Researcher: The target is the ArnR1-like winged helix-turn-helix domain-containing protein from Candidatus Woesearchaeota archaeon.

Target sequence: MTSLEGKDLELFCKTAKTIFKKGHLTFDAILRFIGSKNHRQDRKTLEKLHKLGLIVKHRTDTYELSSIGRMFSMDQCEWFKERK

Starting nanobody sequence: QVQLVESGGGSAQPGGSLRLSCAVSGSTSGVAVIGWFRQAPGKQRELVARIYLRVNFKNYADSVKGRFTISRDNGWNTVYLQSNSLKPEDSAVYYCNVVTPRDDGLVLPEYWGQGTQVTVSS

Predicted starting complex, target first:
């Protein structure tokens, strides 16, 4: 049983915003754009997002939001709610 | 394919409770999100509650927070909406909705039930 709470949810919302604005990105690019202070730890969280099906991997090792990821970001992330 | 059957609707007094059930059958292995929506006459269908199965997270519309609880039966493909402290503005047809992402997670097929009426007297 895996849940997405606290810092992991916060990282997801930053990732979703970055992908929405910049398009498909590698993990390294995502980490740079969100201003990650601990790449090793934050990379583990990005791997978790992929395992949960919130982001999907392209053949070029870039990632985008899955359909479920988009729904979840619309429900949970403040930047998405403000666009209403 | 996936088939949904709602039950448990009916009439209630203000402050009362109802428990709605959604039986999910068919090809259910890919189900990722289950939710409840409602539509009152002359209004657009609105989200009431949903549960993200893999993330194990529940989301509620502001209008029902603290009063409604979405849950599921671990031994059955049944999802519930426990609706407490009912108000006349909760009167609507309630629909169960299931999302089964296909292919690389980019396609979002949805399935809807037939609806069950909830009427809260004024």

Modeller: All structures and binding outcomes here are computed predictions, not experimental measurements.

Researcher: Numbering sequentially along each chain, what does Tyr52→Arg/Val55→Leu/Pro101→Ile do to the binder?

Modeller: It is predicted to be very damaging. Originally, Tyr52 in CDR2 lies against target Ile68, Met71, Phe72 and Asp75, hydrogen-bonding to Asp75 and the backbone of Met71 and Phe72. Binder Val55 meets target Leu54 and Phe72, and Pro101 in CDR3 meets target Ile68. The variant cannot be placed reliably on the target. Losing the tyrosine is a plausible cause, but the swaps are not separated.

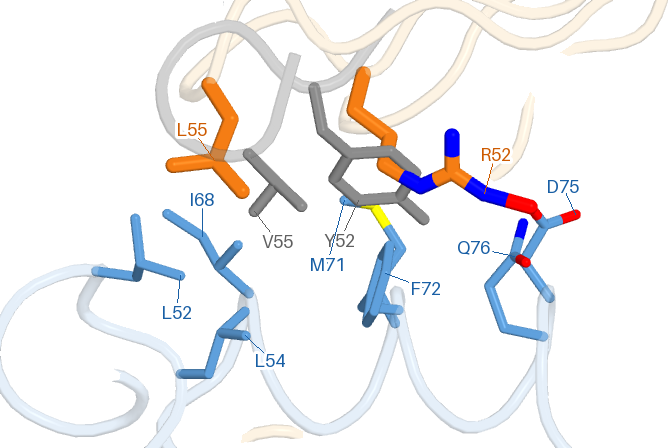
Binder Tyr52→Arg/Val55→Leu near target Leu54, Met71, Phe72 and Asp75, with old side chains gray, new ones orange and target residues blue. Each close-up shows one of several predicted models, with close polar atoms joined by dashes; the description keeps to bonds found in a majority of the models.

Researcher: What about Arg50→Trp in the starting design's CDR2?

Modeller: That ranks lower. Tryptophan still touches target Met71 and hydrogen-bonds to Asp75, but cannot replace arginine's salt bridge to that acid. The binder shifts, gaining some packing while losing hydrogen bonds from its Tyr52, Asn59 and Gly105. The charge pair probably helps position it.

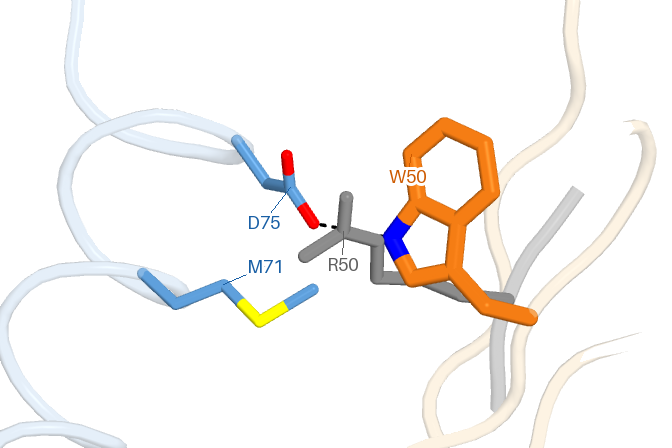
Binder Arg50→Trp beside target Met71 and Asp75.

Researcher: And Phe57→Ile/Pro101→Phe/Asp104→Met?

Modeller: These are predicted to be tolerated, without gain, so the starting design stays. Binder residue 57 keeps target Phe72 but loses Gln76, residue 101 reaches target Gly53 as well as Ile68, and residue 104 gives up a faint contact with target Val56. Some packing and hydrogen bonds vanish elsewhere, so gains and losses may cancel.

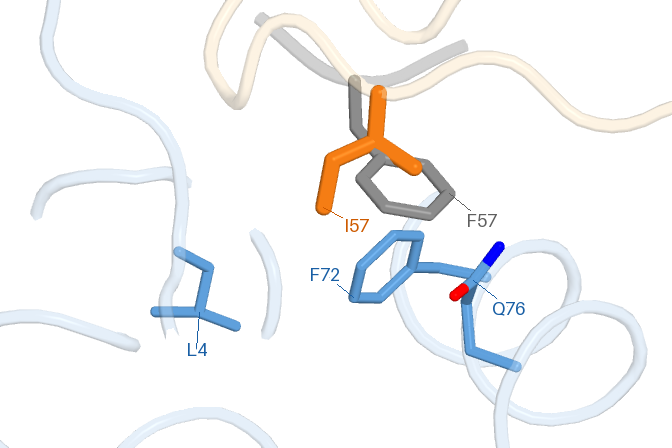
Binder Phe57→Ile with target Leu4, Phe72 and Gln76.

Researcher: How does Leu108→His in CDR3 fare?

Modeller: The modelled interface improves, making this the best design so far. Histidine rests against target Ser67 and Met71 as leucine does, while the backbone of binder Leu106 loses a hydrogen bond to that serine. A polar ring may suit the serine's surroundings better, though these contacts do not explain the gain.

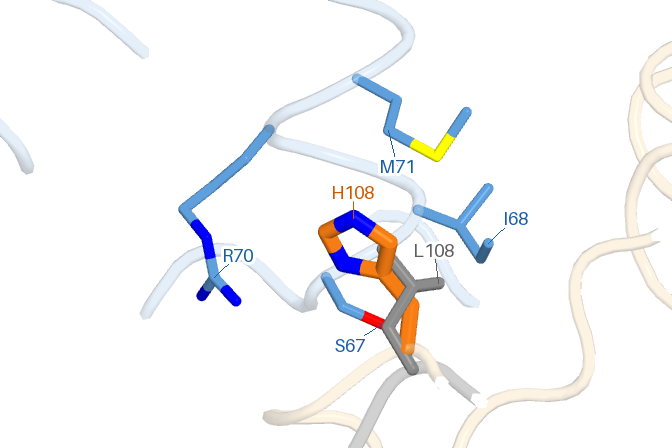
Binder Leu108→His with target Ser67, Ile68, Arg70 and Met71.

Researcher: With His108 kept, what comes of Val107→Ser?

Modeller: It is computed to be favorable and is carried forward too. Either side chain only grazes target Ser67, so no new direct contact accounts for it. Serine may be more comfortable in solvent, or may let the loop settle differently.

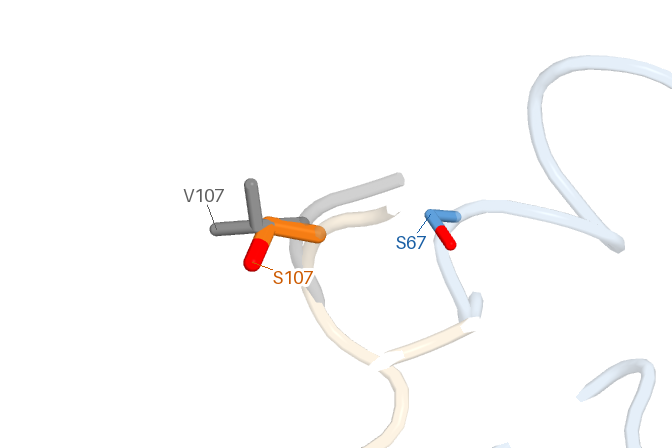
Binder Val107→Ser near target Ser67.

Researcher: What does adding Val55→Thr do?

Modeller: The design ranks about the same, and the swap is not kept. Valine sits against the hydrophobic target residues Leu4, Leu54 and Phe72, whereas the more polar threonine only brushes that patch. Binder Phe57 picks up target Leu4 and Leu9, perhaps compensating.

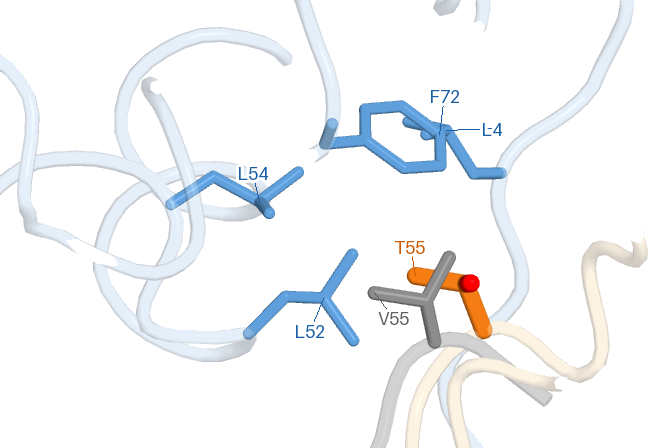
Binder Val55→Thr with target Leu4, Leu52, Leu54 and Phe72.

Researcher: And Asp104→Ser/Ser107→Gly/His108→Arg, all in CDR3?

Modeller: By the model, this design is less likely to bind. Binder positions 104 and 107 remain marginal contacts. In the best design so far, His108 hydrogen-bonds to target Ser67; arginine lies against Ser67 and Met71 without that bond. The backbone bond from binder Leu106 to target Arg70 also goes. These losses could matter, as could glycine's flexibility.

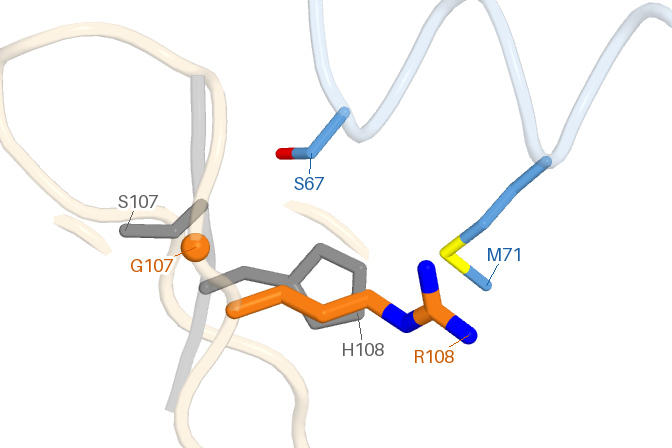
Binder Ser107→Gly/His108→Arg beside target Ser67 and Met71.

Researcher: What happens with Val33→Leu/Leu53→Pro/Gly105→Ser?

Modeller: It ranks far lower, with no dependable arrangement of the complex. Beforehand, Val33 in CDR1 touches target Ile68 and Met71, binder Leu53 hardly reaches the target, and the backbone of binder Gly105 hydrogen-bonds to target Ser67. Leucine might crowd the helix, proline might distort CDR2, or serine might disturb a turn that needs glycine. None can be singled out.

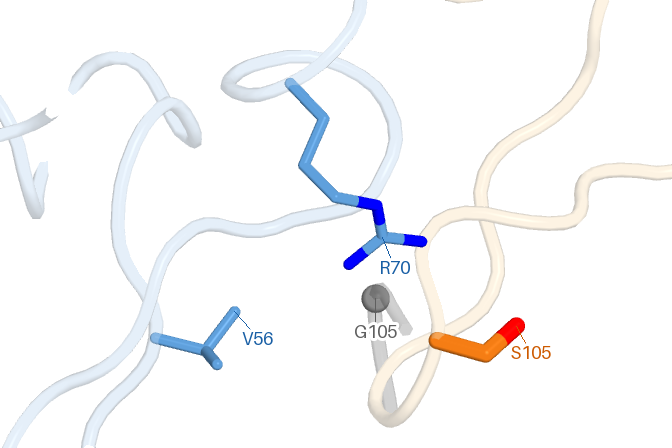
Binder Gly105→Ser, superimposed on the earlier design's pose, near target Val56 and Arg70.

Researcher: What about Phe57→Ile by itself?

Modeller: It is computed to be neutral and is not adopted. Isoleucine keeps target Phe72 and exchanges Gln76 for Leu4, while binder Val55 moves from target Leu54 to Leu52. An aromatic ring appears unnecessary at this CDR2 position.

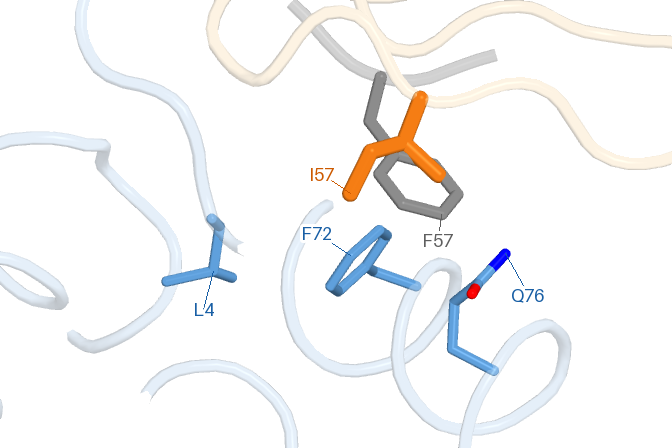
Binder Phe57→Ile beside target Leu4, Phe72 and Gln76.

Researcher: How does Arg54→Pro/Val99→Ile/Asp104→Ile compare?

Modeller: The modelled interface deteriorates sharply. Binder residues 54 and 104 have only glancing contacts to lose, and residue 99 still meets target Met71. The larger changes lie elsewhere: binder Tyr52 leaves target Ile68, and binder Gly105 loses its hydrogen bonds to target Ser67. This suggests that the swaps together alter the loops presenting those residues.

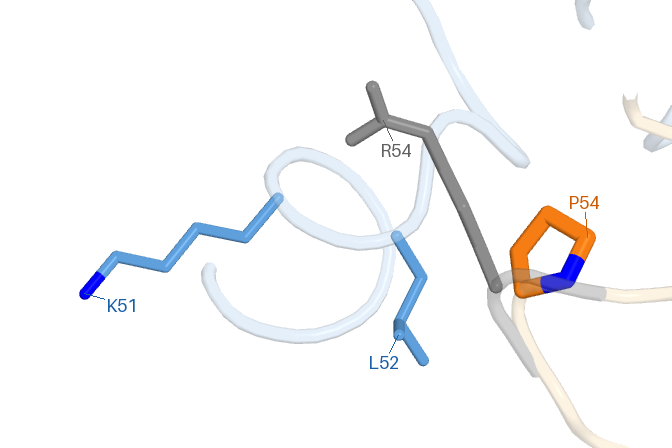
Binder Arg54→Pro near target Lys51 and Leu52.

Researcher: And Leu53→Gly/Val55→Pro/Pro101→Ala?

Modeller: That combination is computed to be unfavorable. Binder residue 53 still skims target Met1, residue 55 keeps target Leu4, Leu54 and Phe72, and residue 101 keeps target Ile68. Binder Asn56 even gains a backbone hydrogen bond with target Thr2. The contacts leave the drop unexplained, although adding glycine and relocating proline could change the loops' preferred shapes.

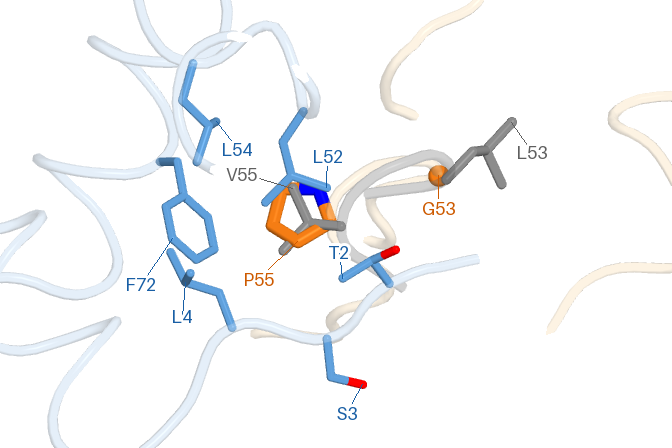
Binder Leu53→Gly/Val55→Pro with target Thr2, Leu4, Leu54 and Phe72.

Researcher: What does Ala32→Asn do in CDR1?

Modeller: It is predicted to be tolerated but brings no advantage, so alanine stays. Both residues lean on target Ile68, whose hydrocarbon side chain offers the new amide no hydrogen-bonding partner.

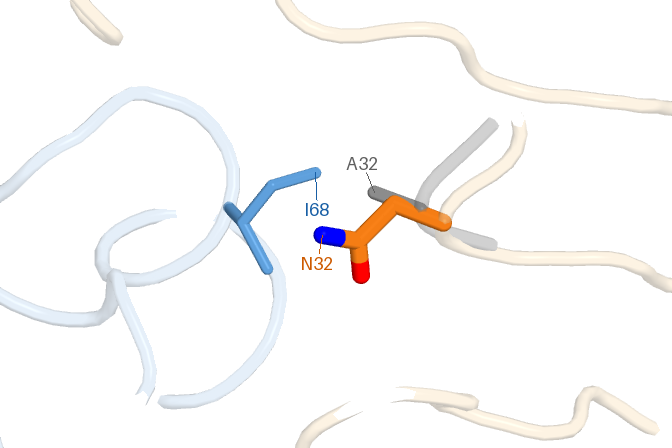
Binder Ala32→Asn beside target Ile68.

Researcher: What about Val55→Thr/Phe57→Thr/Lys58→Pro in CDR2?

Modeller: This is predicted to be advantageous, and all three swaps join Ser107 and His108 in the best design so far. Binder residue 55 trades target Leu4, Leu54 and Phe72 for Leu52. Residue 57 keeps target Phe72 and loses Gln76, which the new proline lightly touches; the lysine has no lasting contact. Extra packing is thus an unlikely explanation. Proline may steady the backbone, but it is never tried alone. Since Val55→Thr alone is neutral, the gain seems to need at least one of the others.

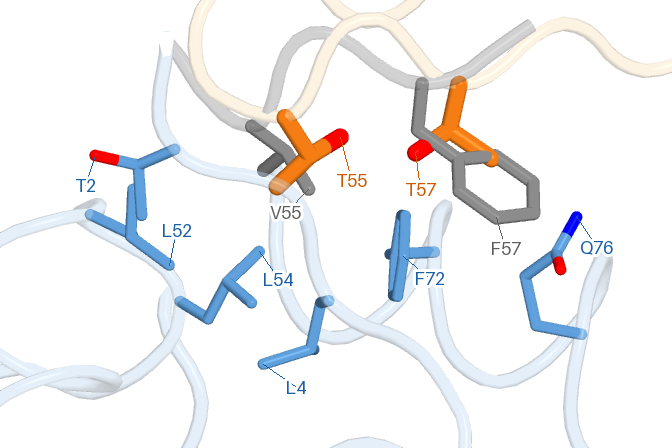
Binder Val55→Thr/Phe57→Thr with target Leu4, Leu52, Leu54, Phe72 and Gln76.

Researcher: From that design, how does Arg102→Val fare?

Modeller: It ranks about level, and arginine is retained. Neither residue makes a consistent target contact from this CDR3 position, which may be why removing the charge matters little.

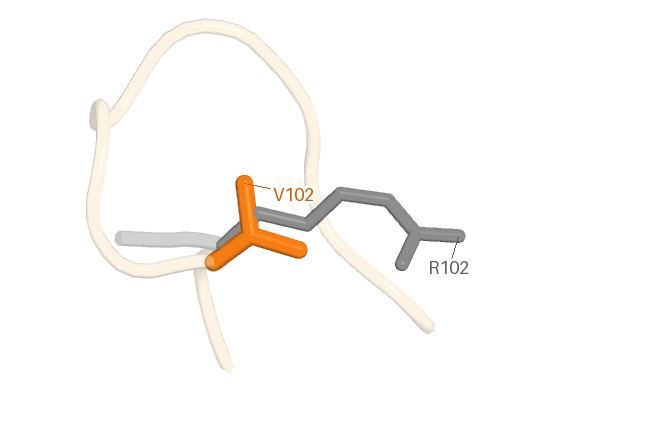
Binder Arg102→Val, with no target residue close enough to show.

Researcher: And Val33→Phe?

Modeller: The swap is predicted to be damaging. The larger ring keeps target Ile68 and Met71 and adds Phe72. However, binder Tyr52 loses its packing against target Met71 and its bonds to the backbone of Met71 and Phe72, engaging target Leu52 and Leu54 instead. Phenylalanine seems to displace the tyrosine, and a new bond from binder Arg54 to the backbone of target Leu52 apparently does not make up for that.

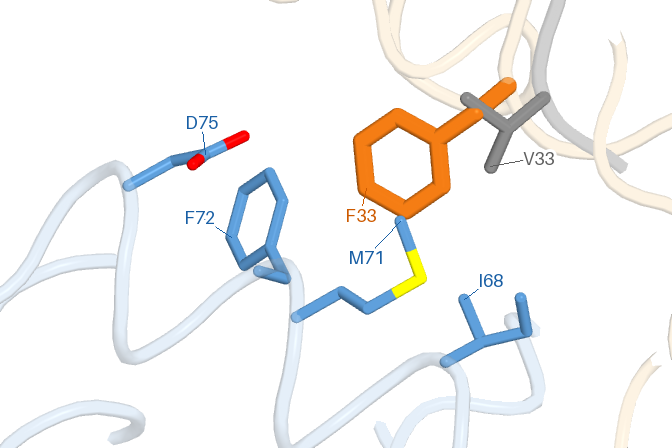
Binder Val33→Phe with target Ile68, Met71, Phe72 and Asp75.

Researcher: What comes of Tyr52→Ile?

Modeller: The design is far less likely to bind, by the model. Isoleucine still touches target Ile68, Met71 and Phe72, but lacks a hydroxyl, and the hydrogen bonds to Asp75 and the helix backbone disappear. Binder Val33 and Thr55 also lose packing, though Thr57 gains target Gln76. This single swap suggests that hydrophobic contact cannot replace tyrosine's reach and polar tip.

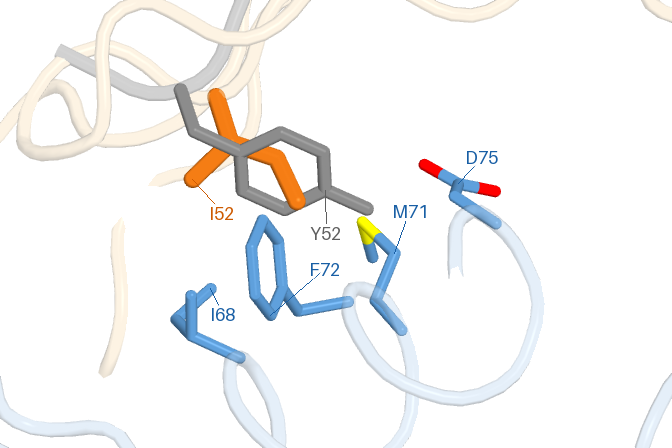
Binder Tyr52→Ile with target Ile68, Met71, Phe72 and Asp75.

Researcher: How about Ser29→Asp/Asp104→Gly/Glu110→Asp?

Modeller: It ranks lower. Binder positions 29 in CDR1 and 110 in CDR3 have no stable contact either way, and 104 stays at the fringe of target Val56. Target Ser67 loses its hydrogen bond with binder His108 and gains one with the backbone of binder Ser107. An indirect change in CDR3 is possible, but the responsible swap is unclear.

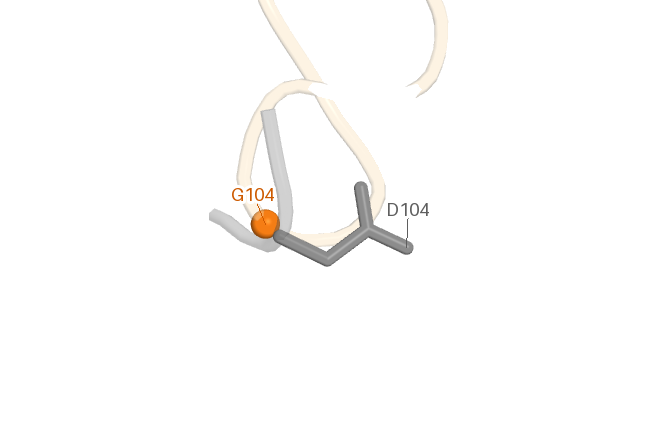
Binder Asp104→Gly, with no target residue near enough to draw.

Researcher: Which design is best overall?

Modeller: The one carrying Val55→Thr/Phe57→Thr/Lys58→Pro/Val107→Ser/Leu108→His. It ranks far higher than the start, and its interface is predicted with confidence.

Final sequence: QVQLVESGGGSAQPGGSLRLSCAVSGSTSGVAVIGWFRQAPGKQRELVARIYLRTNTPNYADSVKGRFTISRDNGWNTVYLQSNSLKPEDSAVYYCNVVTPRDDGLSHPEYWGQGTQVTVSS

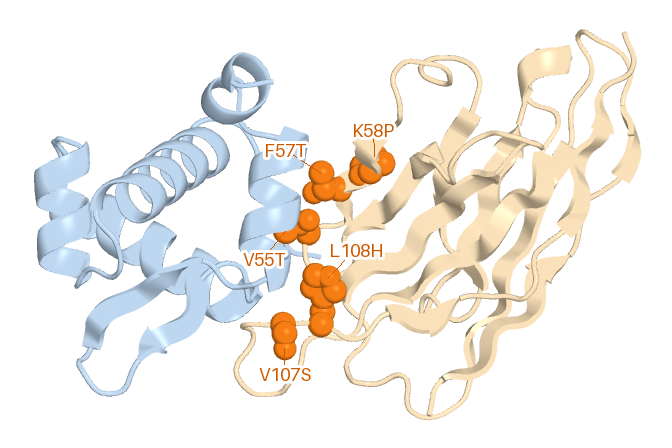
The whole final complex, with the target pale blue, the binder pale orange and side chains that differ from the start as orange spheres.

Researcher: What does this target want from a binder?

Modeller: The predictions favor hydrophobic packing combined with well-placed polar bonds along the target helix from Ser67 to Gln76. Binder Tyr52 supplies both, with a ring against the helix and a hydroxyl for hydrogen bonding. Target Asp75 is best served by positively charged binder Arg50, supported by Asn59. The binder's compact Ala32, Val33, Val99 and Pro101 cover target Ile68 and Met71.

In CDR3, the predictions favor a small polar serine at 107 and histidine at 108, which hydrogen-bonds to target Ser67 in the final model. The backbones of binder Gly105 and Leu106 hold target Ser67 and Arg70, while the leucine side chain rests on target Val56 and Glu64. In CDR2, Thr55, Thr57 and Pro58 are favored as a set. Binder positions 32, 57 and 102 each tolerate the single swap tried.

The predictions argue against replacing binder Tyr52, exchanging Arg50 for a bulky neutral ring, or putting a large aromatic at 33. They also suggest caution with proline or glycine at 53, proline at 54 and new glycines in CDR3, though those appear only in combinations. Added contacts are not expected to help when they cost the hydrogen bonds to the target helix.